A nanobody against a mycobacterial N-acetyltransferase

The surface covered by this nanobody lay on an N-acetyltransferase from Mycobacteriales, shown here as a sequence that may be one domain of the protein. It comprised one face of a helix bearing both charged and nonpolar side chains, a strand near the N-terminus, and a short helical turn near the C-terminus. Structures were modelled, and every gain or loss of binding was assessed by computation rather than measured.

Target sequence: MTDISVAHAEAIRRYEIHVDDAIAGFAEYLDSDDRRIFFHTEIGEEYGGQGLGSTLIQEAVVDTIRSGKRIVPICSFVAKYLEKNPAYSEHVAEVTQEDRDLVADAAP

Starting nanobody: QVQLVESGGGLAKPGGSLRLSCVATGTILKIPYMGWYRQAPGKDRELVAEIMRGGSTNYADSVKGRFTISRDDAKNAVYLQMSDLKSEDTAVYYCNILAQVRRGGLLALADYWGQGTRVTVSS

Numbering runs sequentially along each chain and follows no antibody scheme. At the outset, the binder's CDR1 and CDR2 lay against the target helix around E59, V62 and R66, with CDR2 also reaching the strand at S5 and V6. CDR3 extended from target R66 to the turn at A87 and Y88. Each candidate was made by substitution in the working design, the best binder so far, and was compared with it.

1. The binder was altered by G54->V in CDR2, with L98->I and L107->R in CDR3. Its predicted grip on the target was thereby greatly loosened. G54 had grazed target I4 and E59, L98 had grazed V62 and I65, and L107 had rested on A87. The candidate had no reliable placement, so the loss could not be traced to any one change.

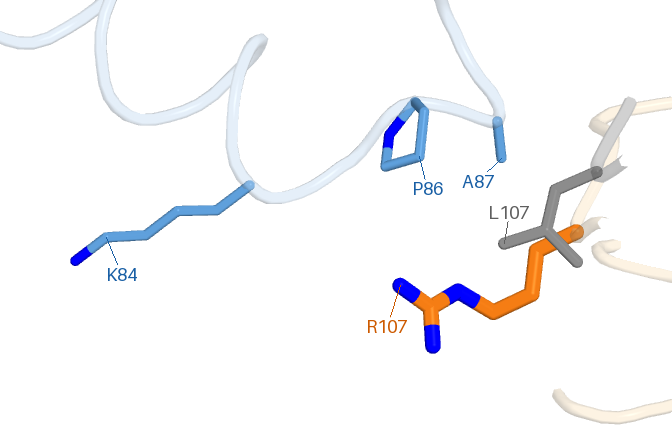
L107->R beside target K84, P86 and A87, with the old side chain gray, the new one orange and target residues blue. Throughout, dashed lines are the polar contacts of just the one model drawn; only those that persist from model to model count as bonds in the text.

2. Once A108->S was made in CDR3, the modelled interaction was weakened. Alanine and serine alike only brushed target A87, so the contacts did not explain the decline, and the starting design was retained.

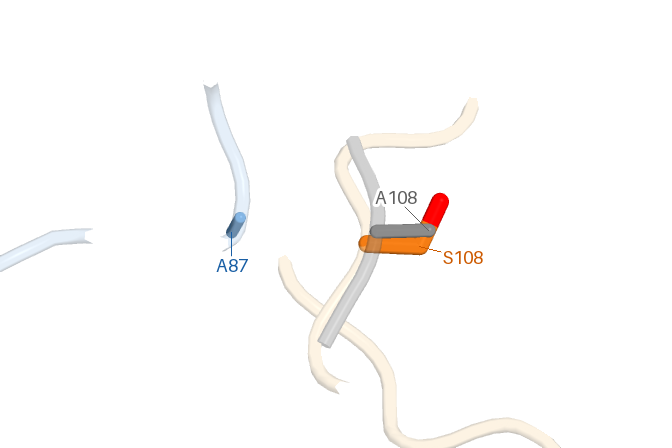
A108->S beside target A87.

3. With S56->Q in CDR2 and N96->M and L109->M in CDR3, predicted binding went down sharply, and no dependable complex emerged. S56 had hydrogen-bonded to target E59 and the V6 backbone, and N96 to R66. L109 had lain against target A87 and Y88, with a backbone hydrogen bond to A87. Glutamine may have been too long for the serine's role, and methionine could not reproduce the asparagine's bond.

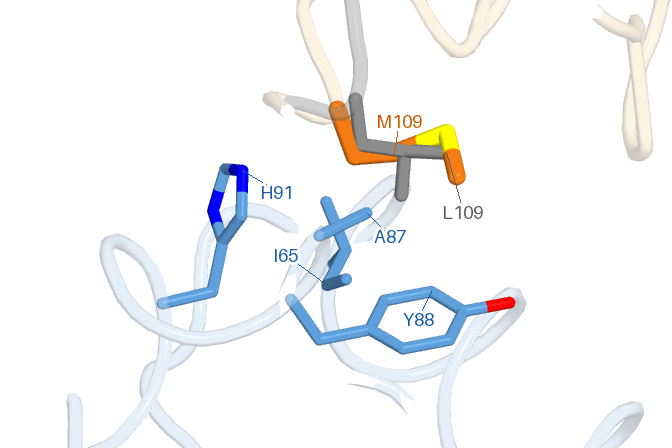
L109->M beside target I65, A87, Y88 and H91.

4. The variant carrying G54->N and L109->F fell far short of the working design in predicted binding and could not be placed with confidence. Both substitutions added bulk, one where glycine skirted target I4 and E59, the other where leucine fitted against A87 and Y88. Crowding at either site was a possible cause.

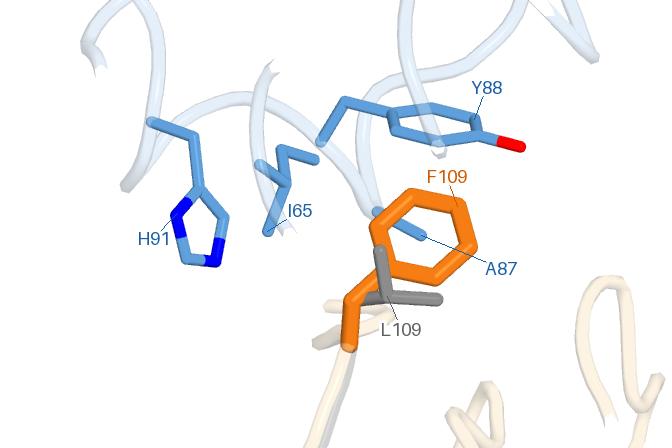
L109->F, laid onto the earlier pose, beside target I65, A87, Y88 and H91.

5. CDR3 was altered by L107->I and L109->Y. The computed grip became much looser, and the binder's position uncertain. Both leucines had rested on target A87. A tyrosine ring might have displaced the backbone hydrogen bond at 109, although the branching of isoleucine could also have disturbed the loop.

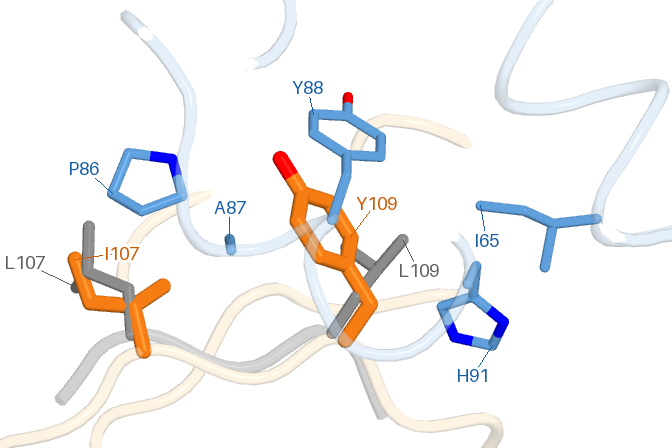
L109->Y and L107->I, laid onto the earlier pose, beside target I65, P86, A87, Y88 and H91.

6. Once L107->E was made, the predicted interaction was strengthened. Leucine had lain against target A87 alone, whereas glutamate also reached P86. Elsewhere, a close approach between like charges, binder E50 and target D63, disappeared. The glutamate formed no salt bridge, so the gain probably came from broader packing and a small shift that eased repulsion. This candidate became the working design.

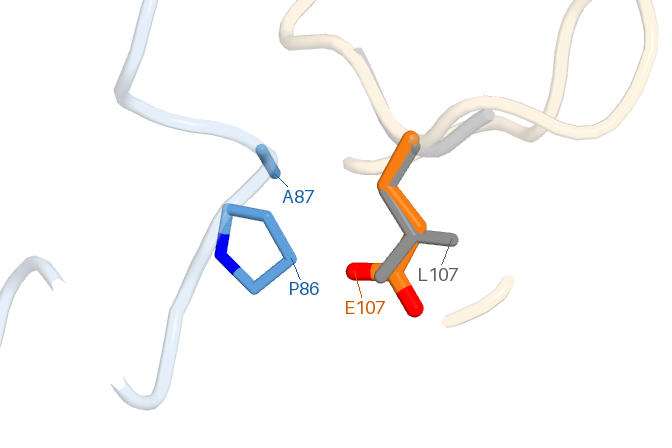
L107->E beside target P86 and A87.

7. With Y33->Q in CDR1, R53->L in CDR2 and Q100->Y in CDR3, expected binding dropped steeply, leaving no trustworthy pose. Y33 had covered target V62 and R66, R53 had grazed Q58, and Q100 had rested on A87. Losing the ring over the helix was a plausible cause, but was not tested alone.

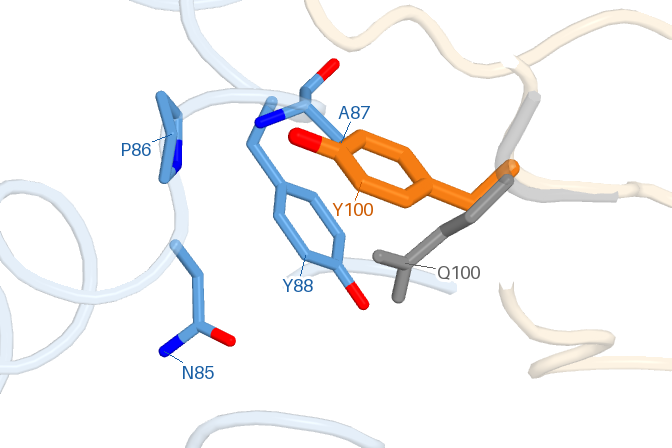
Q100->Y, laid onto the earlier pose, beside target N85, P86, A87 and Y88.

8. The A108->L variant underperformed the working design in predicted binding. The larger side chain still made only glancing contact with target A87. Since polar serine and nonpolar leucine had both fared worse, alanine may simply have suited the shape of the loop.

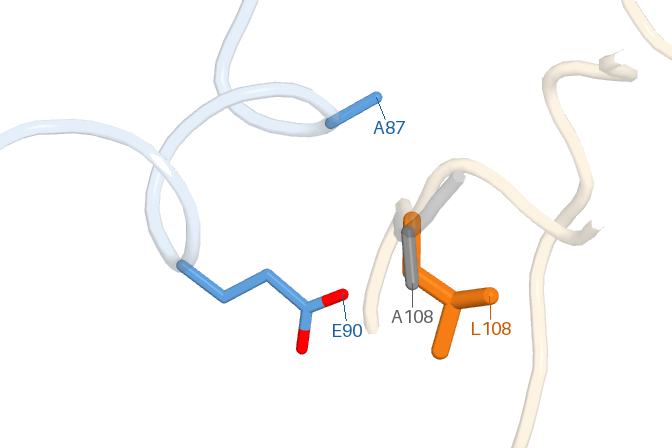
A108->L beside target A87 and E90.

9. The binder was altered by Y33->E, G54->F and L109->W. Its modelled hold was greatly weakened, and it found no settled position. Glutamate replaced the ring on target V62 and R66 with a charge near acidic D63. Large rings meanwhile replaced the glycine beside target I4, Q58 and E59 and the leucine on A87 and Y88. Any of these could have spoiled the fit.

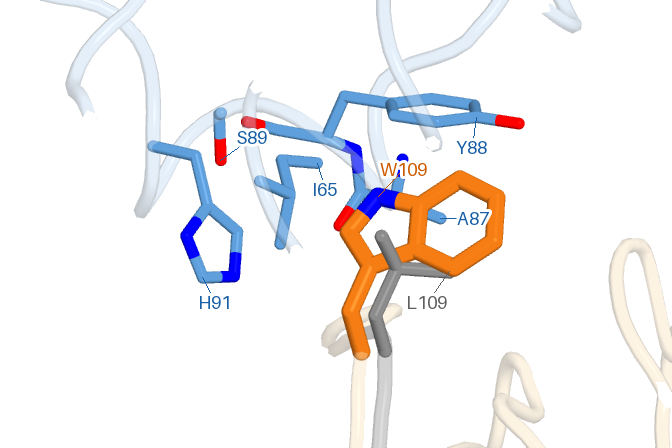
L109->W, laid onto the earlier pose, beside target I65, A87, Y88, S89 and H91.

10. Once Y33->R and the CDR3 substitution D111->E were made, the predicted interaction was severely undermined, with no credible arrangement of the chains. Arginine put a positive charge where tyrosine had lain on target V62 and R66, inviting repulsion from the latter. D111 had formed a salt bridge with the same R66; glutamate kept the charge but altered its reach.

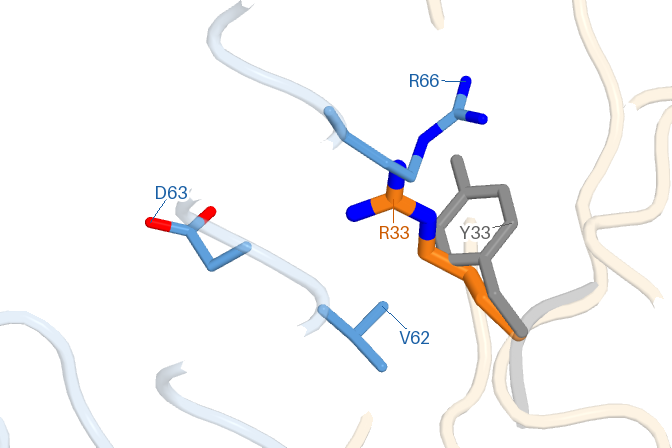
Y33->R, laid onto the earlier pose, beside target V62, D63 and R66.

11. With Y33->F and A108->L, computed binding went far down and the pose became unreliable. The substitution at 108, beside target A87, had already cost something alone. The larger loss here suggested that removing the tyrosine hydroxyl added to it, although the earlier packing on target V62 and R66 did not show why.

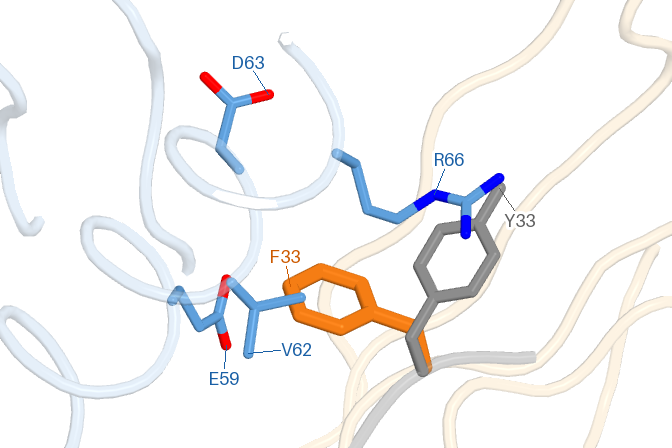
Y33->F, laid onto the earlier pose, beside target E59, V62, D63 and R66.

12. The variant with S56->I and Q100->R was predicted to bind far less well than the working design, and could not be positioned reliably. Isoleucine lacked the hydroxyl suited to bonding with target E59 and the V6 backbone. Arginine brought length and positive charge where glutamine had rested on target A87. Their effects could not be separated.

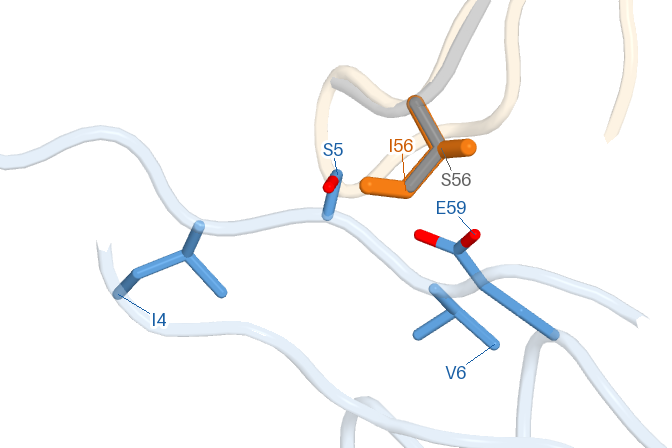
S56->I, laid onto the earlier pose, beside target I4, S5, V6 and E59.

13. The binder was altered by E107->F. Its predicted grip was thereby much loosened. Phenylalanine kept the contact with target A87 but lost P86, and binder E50 again came close to target D63. This reversed the changes seen in candidate 6, supporting the inference that residue 107 influenced how the whole binder sat.

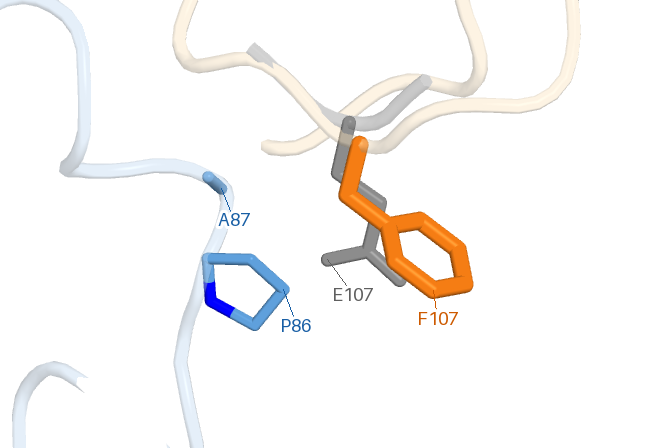
E107->F beside target P86 and A87.

14. Once Y33->W, M52->F in CDR2 and Q100->E were made, the modelled interaction was greatly strengthened. Tryptophan still covered target V62 and R66, while phenylalanine kept methionine's contacts with E59 and V62 and extended to D63. E100 stayed on target A87 and gained a hydrogen bond to Y88.

The surroundings also shifted. Binder P32 settled on target V62, and binder E50 formed a salt bridge with R66, which lost its bonds to binder N96 and D111. L109 ceased to pack on target A87. Broad rings probably suited the helix's exposed valine and side-chain stems, but no single substitution could take the credit. All three were carried forward.

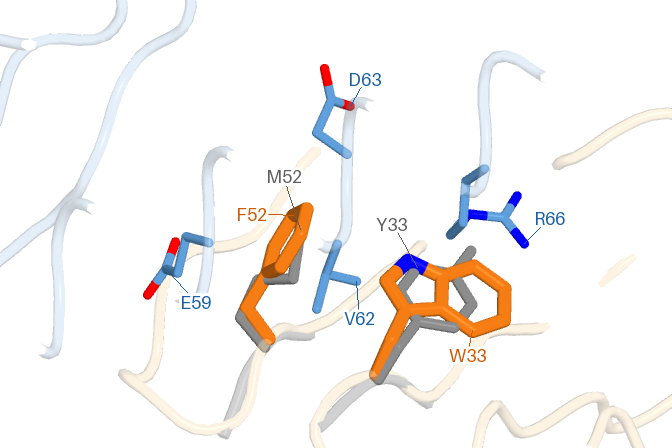
M52->F and Y33->W beside target E59, V62, D63 and R66.

15. With P32->F in CDR1 and E100->K, predicted binding fell heavily and no convincing complex remained. Proline had just come to rest on target V62 and may have steadied its loop. Lysine reversed the charge at 100 and could not accept a hydrogen bond from target Y88, as glutamate could. Either change might have been responsible.

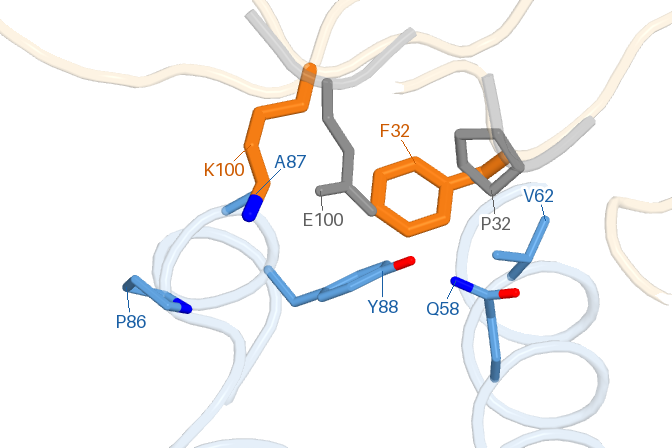
E100->K and P32->F, laid onto the earlier pose, beside target Q58, V62, P86, A87 and Y88.

16. The variant carrying S56->T and the CDR3 substitution A110->G outperformed the working design in predicted binding. Threonine preserved the hydrogen bonds to target E59 and the V6 backbone, and regained packing on S5, which serine had by then lost. Binder P32 also reached target Q58, and L98 settled on R66. Residue 110 made no lasting target contact in either form, though glycine might have let the loop adjust. The pair was kept, with the credit undivided.

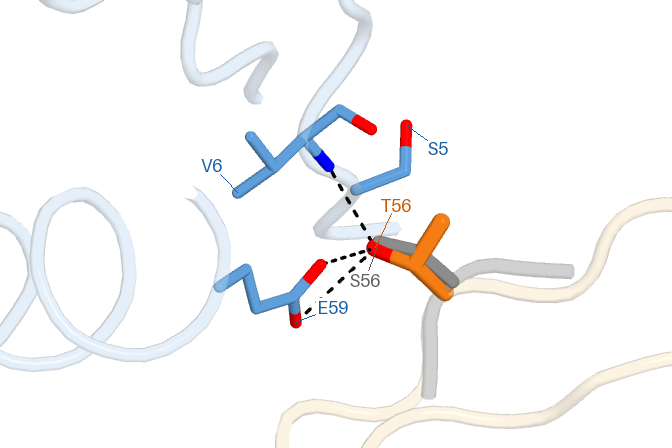
S56->T beside target S5, V6 and E59.

17. The binder was altered by F52->S. Its expected grip was thereby greatly loosened, and its placement became doubtful. The ring had lain across target E59 and V62, a span that serine was probably too small and polar to cover. Made alone, this substitution marked position 52 as important, and phenylalanine was retained.

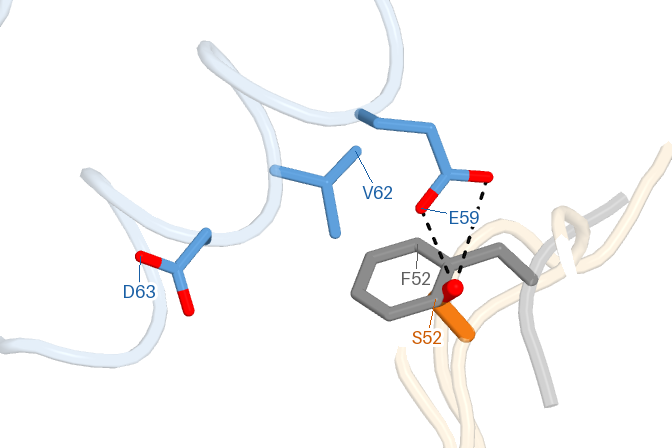
F52->S beside target E59, V62 and D63.

Candidate 16 was the best overall, combining Y33->W, M52->F, S56->T, Q100->E, L107->E and A110->G. It had a confidently modelled interface and was predicted to bind far better than the starting nanobody.

Final sequence: QVQLVESGGGLAKPGGSLRLSCVATGTILKIPWMGWYRQAPGKDRELVAEIFRGGTTNYADSVKGRFTISRDDAKNAVYLQMSDLKSEDTAVYYCNILAEVRRGGLEALGDYWGQGTRVTVSS

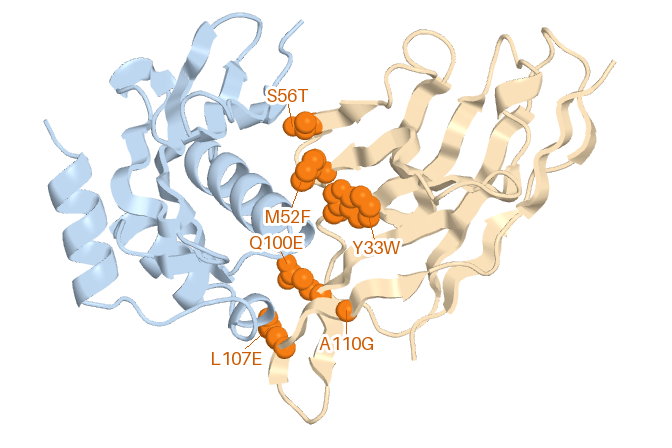
The final complex, with the target pale blue, the binder pale orange and side chains that differ from the start as orange spheres.

On the target helix, the predictions favored broad nonpolar cover. Binder W33 and F52, assisted by P32, enclosed target V62, while R66 was met by an acid at E50, a hydrogen bond from framework Y37 and packing from W33 and L98. At the target strand, they favored a small hydroxyl-bearing residue at binder 56, able to bond with the V6 backbone and nearby E59. At the target turn, they favored glutamates at binder 100 and 107, reaching Y88 and P86 respectively, and leucine at 109, lying on I65 and Y88 with its backbone bonded to A87.

The clearest things to avoid were serine at binder 52, phenylalanine at 107, and serine or leucine in place of A108, each unfavorable by itself. Nonaromatic residues at 33, larger residues at 54, replacements for L109 and positive charge at 100 or 107 were disfavored only alongside other substitutions, and so remained less certain warnings.